Substitutions in a nanobody modelled against SimB

A lone tyrosine, set in a strand among hydrophobic side chains, marked the site on the target protein SimB. The site also took in a helical stretch rich in glutamate and a loop bearing phenylalanines and valines. All structures and binding outcomes described here were predicted by computation, and none was measured.

Target sequence: MLIRLFLVLSFLTFNVFADEVDFSKVDCNSVETRKALIEEYNEILSSYGITVVDSYNQKTIQKEINKLVCYGVYKYSDGSSEYVIYKAYPNSLGELISEFKPINE

Starting nanobody (VHH): QVQLQESGGGLVQAGGSLRLSCAASGYTFGFKPAGWYRQAPGKEREFVAAIAMFNLTRYADSVKGRFTISRDNAKNTVYLQMNSLKPEDTAVYYCAAALLFDGSTFDYWGQGTQVTVSS

Residues are numbered sequentially along each chain, without an antibody numbering scheme. Every substitution was made in the binder and judged against the parent, meaning the best design up to that point.

Trial 1 put asparagine in place of Phe31 in CDR1 and arginine in place of Leu100 in CDR3. Phe31 had rested against target Glu32, Lys35 and Ala36, with a backbone hydrogen bond to Glu39, while Leu100 had touched target Glu43. The pair was computed to be unfavorable. No reliable pose emerged, and neither substitution could be blamed alone.

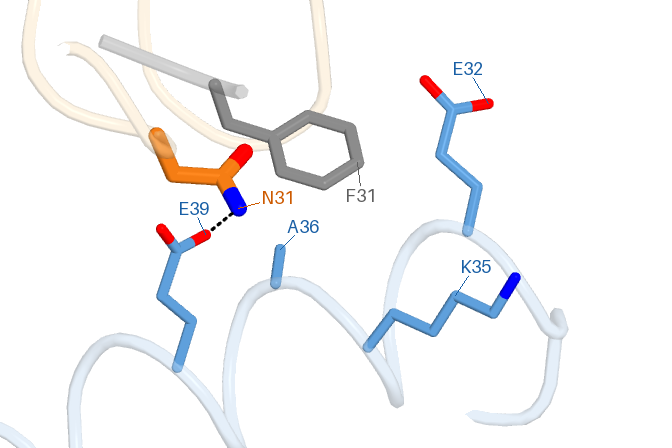
Asparagine (orange) in place of Phe31 (gray), with target Glu32, Lys35, Ala36 and Glu39 (blue). Only one of the repeated predictions is pictured each time, with dashes for its possible hydrogen bonds; the text counts only contacts that most of the models share.

Trial 2 tested phenylalanine in place of Gly30, a CDR1 residue that only grazed target Glu39. The modelled interaction got weaker, and the binder could not be placed with confidence. The loop may have needed glycine's flexibility or lacked room for a ring.

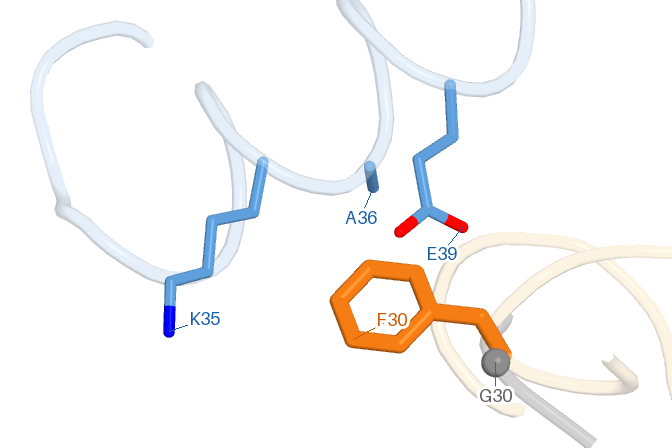
Phenylalanine in place of Gly30, near target Lys35, Ala36 and Glu39.

Trial 3 combined proline in place of Asn55 in CDR2 with glycine in place of Phe101 in CDR3. Asn55 had hydrogen-bonded to target Glu32. Phe101 had lain across target Glu39, Glu40 and Glu43, its backbone bonded to the last. Together the substitutions were expected to reduce affinity. The pose was uncertain, but proline cannot donate a hydrogen bond and glycine has no side chain to pack, so either could have contributed.

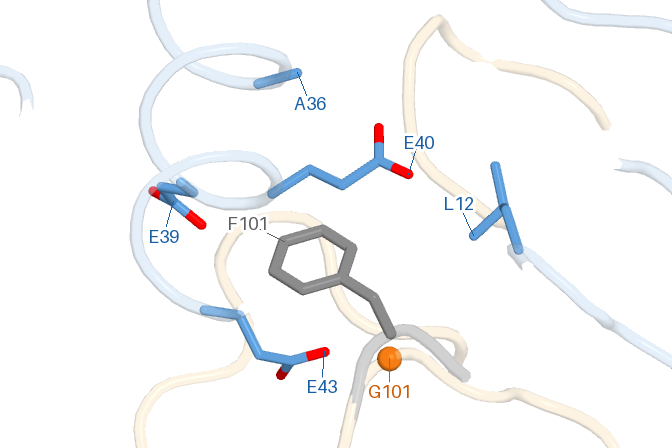
Glycine in place of Phe101, overlaid on the parent's pose with target Glu39, Glu40 and Glu43.

Trial 4 placed isoleucine in place of Leu56 and tyrosine in place of Arg58, both in CDR2. Leu56 had touched target Val21. Arg58 had leaned on target Val16, hydrogen-bonded to its backbone and formed a salt bridge with target Asp19. This was expected to hurt binding. Without a dependable structure, the effects of altered branching and of the new ring could not be separated.

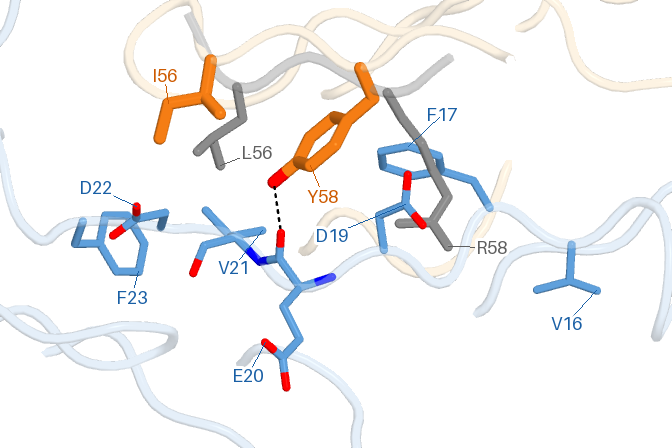
Isoleucine in place of Leu56 and tyrosine in place of Arg58, with target Val16, Asp19 and Val21.

Trial 5 introduced leucine in place of Phe54, whose ring reached from CDR2 into a pocket of target Phe23, Val26, Thr33, Leu37, Leu68 and Tyr86. The substitution was computed to be unfavorable, and no clear pose was found. Leucine is also hydrophobic, so the pocket probably favored the greater size or flat shape of the ring.

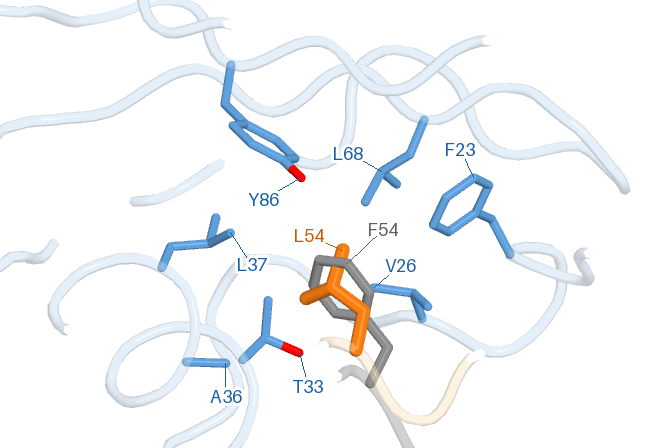
Leucine in place of Phe54, among target Phe23, Val26, Leu37, Leu68 and Tyr86.

Trial 6 put histidine in place of Phe31, the CDR1 residue lying against target Glu32, Lys35 and Ala36. The modelled interaction got much stronger. His31 gave up the contact with target Glu32, kept those with Lys35 and Ala36, and added a side-chain hydrogen bond to Glu39 alongside the backbone one. A ring able both to pack and to donate a hydrogen bond likely suited this acidic helix.

The pose also shifted, which may have contributed. Binder Lys32 gained a salt bridge to target Glu43, binder Phe47 reached target Phe14, and binder Leu56 moved from target Val21 to Phe23. Binder Phe101 lost its backbone bond to target Glu43. His31 was carried forward.

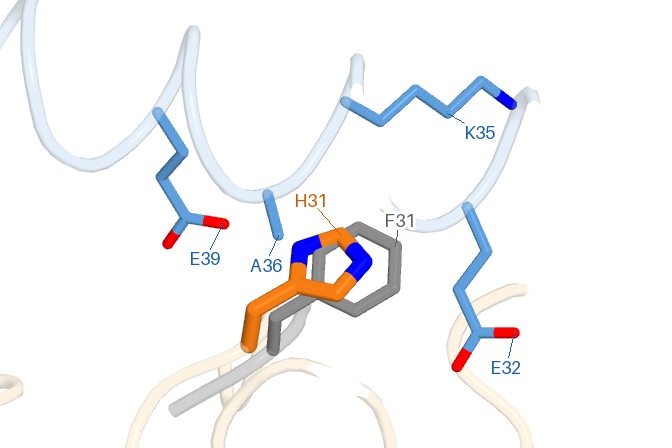
Histidine in place of Phe31, with target Glu32, Lys35, Ala36 and Glu39.

Trial 7 changed CDR3, with arginine in place of Leu100 and glutamate in place of Ser104. In the new parent, Leu100 had no persistent contact, and Ser104 touched target Glu95. The pair was expected to enhance affinity, and both substitutions were kept. Arg100 settled against target Glu43, and Glu104 against target Phe11.

As the pose moved again, binder Lys32 switched its salt bridge from target Glu43 to Glu39, and binder Asp102 no longer sat near the like charge of target Glu95. Target Phe14 exchanged binder Phe47 for Leu56 as a partner. Better charge matching was a plausible reason for the gain, though this trial could not divide the credit.

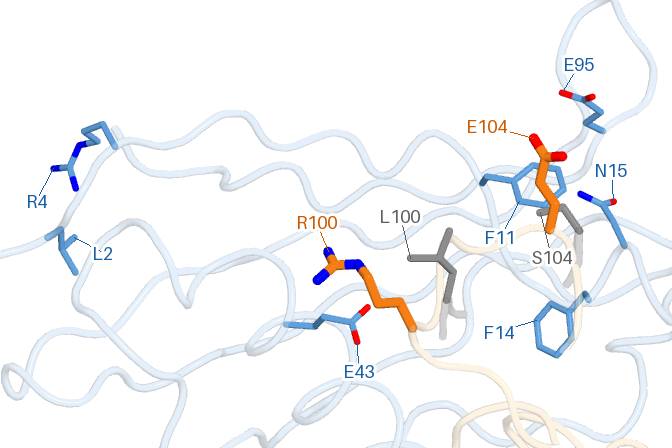
Arginine in place of Leu100 and glutamate in place of Ser104, with target Phe11, Glu43 and Glu95.

Trial 8 tested tryptophan in place of Arg100, which lay against target Glu43. It was computed to be strongly unfavorable and gave no trustworthy pose. A rigid, neutral ring system probably suited this acidic spot less well than a flexible, positive side chain.

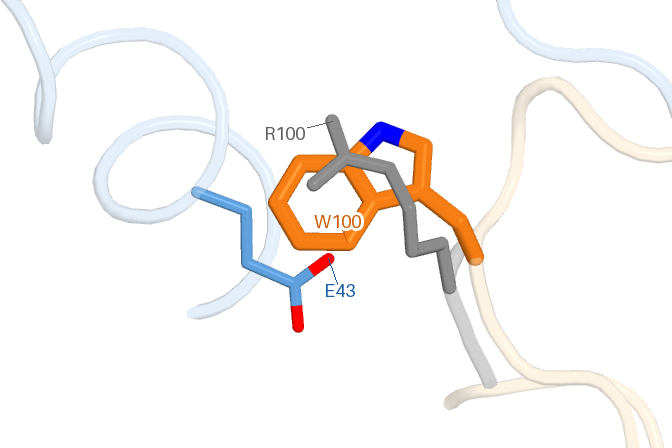
Tryptophan in place of Arg100, beside target Glu43.

Trial 9 introduced isoleucine in place of Met53, a CDR2 residue touching target Ala36, Leu37 and Glu40. This was expected to help, and the variant became the parent. Ile53 stayed against target Ala36 and Glu40 but no longer reached Leu37. Nearby, binder Leu56 returned from target Phe14 to Val21, and binder Arg58 regained target Val16. The shorter, stiffer side chain may have seated the whole loop better.

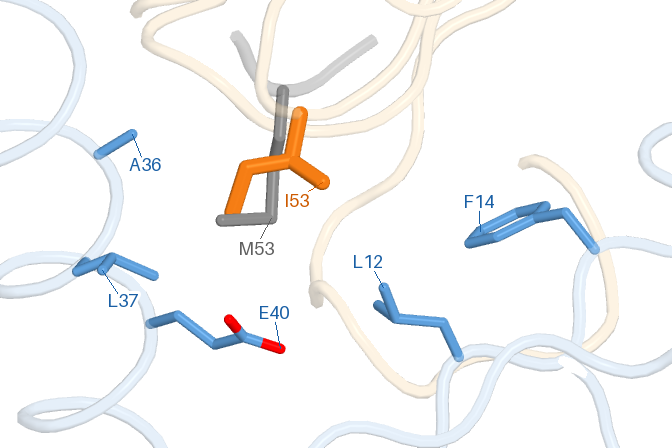
Isoleucine in place of Met53, with target Ala36, Leu37 and Glu40.

Trial 10 paired methionine in place of Ile53 with valine in place of Arg58. Ile53 had contacted target Ala36 and Glu40, and Arg58 had lain along target Val16 and Phe17. The modelled interaction got far weaker, leaving no convincing pose. Methionine undid the preceding gain, but the size of the loss suggested that the short valine also played a part.

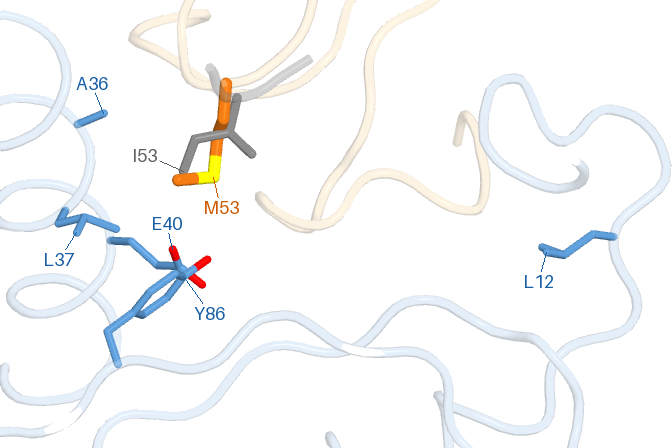
Methionine in place of Ile53, with target Ala36, Leu37, Glu40 and Tyr86.

Trial 11 put tyrosine in place of Ile53, against the target helix at Ala36 and Glu40. The substitution was expected to reduce affinity sharply. Its contacts could not be established, but a space that accepted methionine and isoleucine may have been too tight for a large ring with a polar tip.

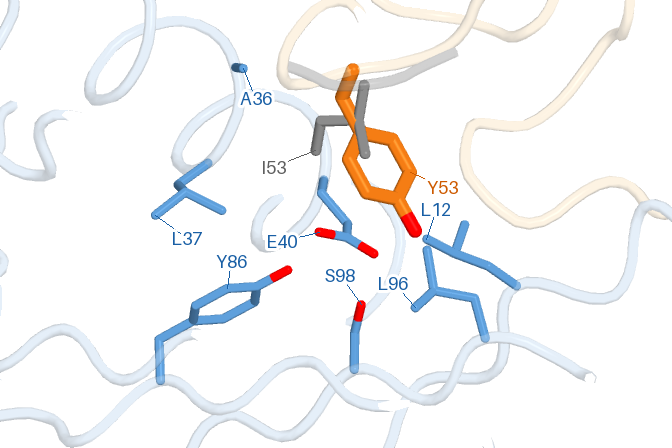
Tyrosine in place of Ile53, overlaid on the parent's pose with target Leu12, Ala36, Glu40 and Tyr86.

Trial 12 tested arginine in place of Phe101, which covered target Glu39, Glu40 and Glu43 and had by then recovered its backbone bond to Glu43. The result was computed to be highly unfavorable, with no well-defined pose. Despite the surrounding acids, positive charge apparently could not replace a flat ring resting on the glutamates' carbon chains.

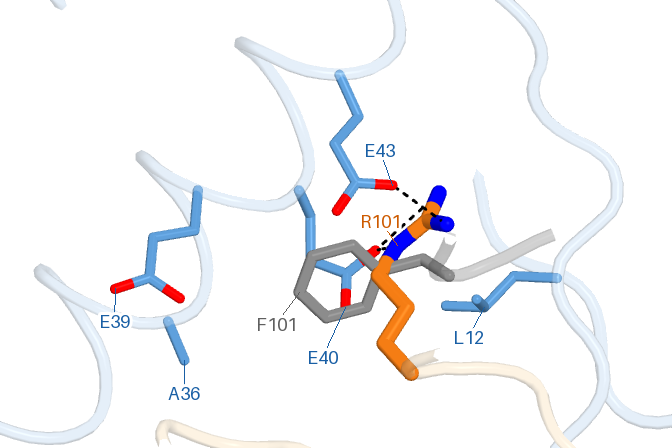
Arginine in place of Phe101, with target Glu39, Glu40 and Glu43.

Trial 13 introduced serine in place of Asp102, a CDR3 residue close to the like charge of target Glu43. The modelled interaction was essentially unchanged, and the parent was retained. Ser102 only brushed target Phe11, Leu12 and Glu43. The repulsion had perhaps cost little, and serine added no firm contact.

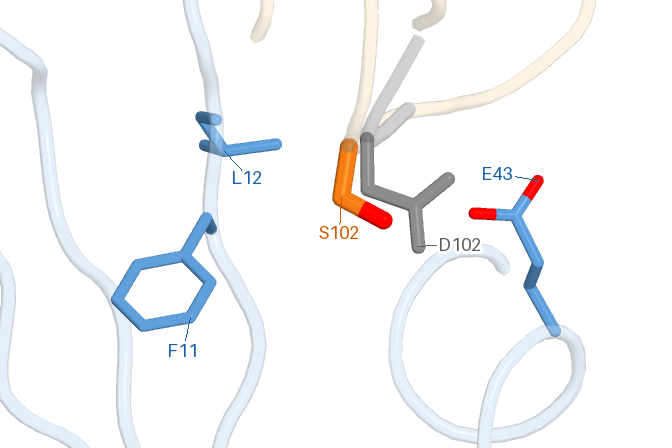
Serine in place of Asp102, near target Phe11, Leu12 and Glu43.

Trial 14 restored leucine in place of Arg100, next to target Glu43, while binder Glu104 remained. This was expected to hurt binding. Leucine still touched target Glu43, so contact alone did not explain the difference. Arginine's attraction to the acidic helix was the likely advantage, even without a defined salt bridge, and the result supported a role for it in trial 7.

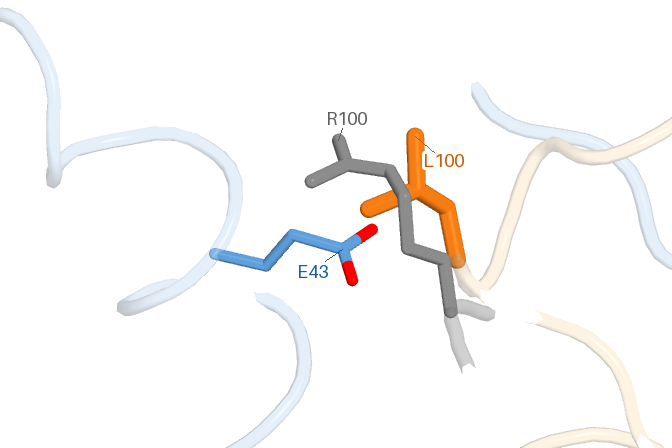
Leucine in place of Arg100, beside target Glu43.

Trial 15 combined methionine in place of Ala52 in CDR2 with isoleucine in place of Phe106 in CDR3. Ala52 had no lasting contact in the parent, and Phe106 only skimmed target Phe14. The modelled interaction got weaker. Met52 reached target Phe17 and Ala18, and Ile106 met target Asn15 and Phe17. The pose shifted, however, separating binder Ile53 from target Glu40 and binder Phe54 from target Tyr86. New contacts on the target loop seemed to come at the expense of the helix and pocket.

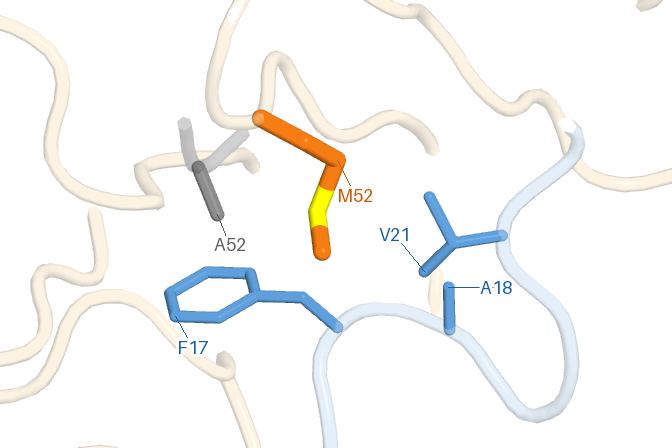
Methionine in place of Ala52, with target Phe17, Ala18 and Val21.

Trial 16 put valine in place of Ile53, which touched target Ala36 and Glu40, and tyrosine in place of Arg58, which touched target Val16 and Phe17. The pair was expected to reduce affinity greatly, and its pose was unresolved. Valine may have underfilled its space, or tyrosine may have fitted poorly. Tyrosine had also appeared in trial 4, but neither trial isolated it.

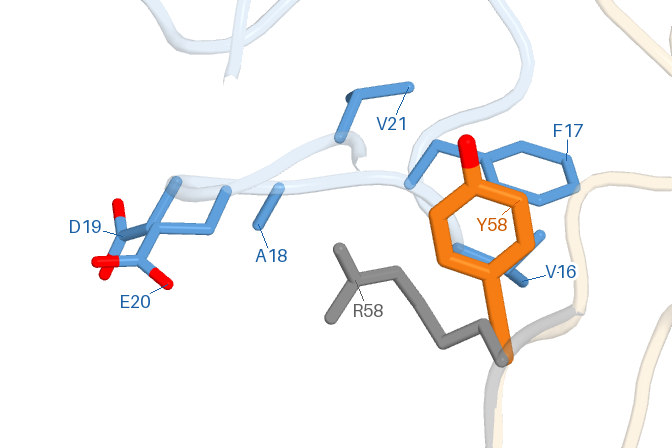
Tyrosine in place of Arg58, overlaid on the parent's pose with target Val16, Phe17 and Asp19.

Trial 17 reversed a charge, with glutamate in place of Arg58 beside target Val16 and Phe17. The substitution was computed to be about neutral and was not kept. Glu58 lay against target Phe17 and Ala18, and binder Ala50 gained contact with target Phe17. In this parent, a long, flexible side chain seemed to matter more than the sign of its charge.

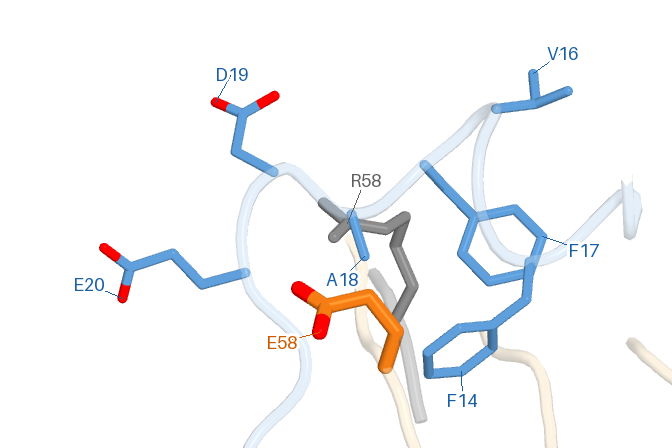
Glutamate in place of Arg58, with target Val16, Phe17, Ala18 and Asp19.

The best design overall came from trial 9. It carried histidine in place of Phe31, isoleucine in place of Met53, arginine in place of Leu100 and glutamate in place of Ser104. Its modelled interaction was far stronger than that of the starting nanobody, although confidence in the predicted interface was only moderate.

Final sequence: QVQLQESGGGLVQAGGSLRLSCAASGYTFGHKPAGWYRQAPGKEREFVAAIAIFNLTRYADSVKGRFTISRDNAKNTVYLQMNSLKPEDTAVYYCAAALRFDGETFDYWGQGTQVTVSS

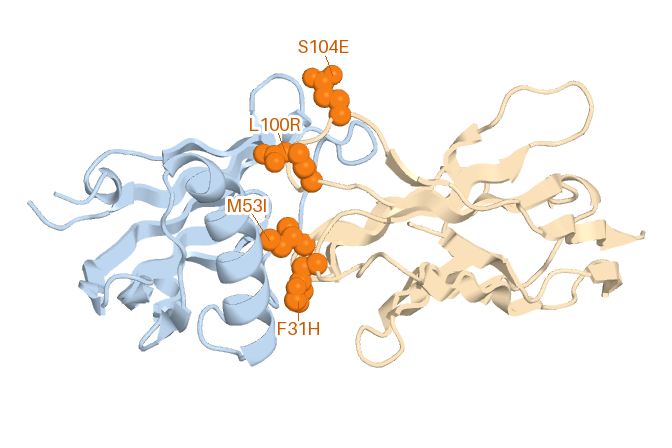
The whole final complex, with SimB in pale blue, the nanobody in pale orange and the side chains that differ from the start as orange spheres.

Along the target's acidic helix, the predictions favored a binder that combined packing with polar contacts. Binder position 31 did best with histidine, a ring able to hydrogen-bond to target Glu39, which also formed a salt bridge with binder Lys32. Position 100 favored arginine over leucine or tryptophan beside target Glu43, whereas position 101 favored phenylalanine across the glutamates. Binder Glu104 was never tested alone and had no steady contact in the final model, so its value remained uncertain.

In CDR2, the predictions favored an aromatic Phe54 in the pocket containing target Tyr86, with a compact, hydrophobic Ile53 beside it. Binder Asn55 bonded to target Glu32, while binder Pro33, Phe47, Leu56 and Arg58 lined the target loop from Phe14 to Val21. Binder position 58 tolerated glutamate, and position 102 tolerated serine. The predictions argued against large rings at binder positions 30, 53 and 100, a smaller aliphatic side chain at 54, arginine at 101, and added loop contacts that drew CDR2 out of its seat on the helix and pocket.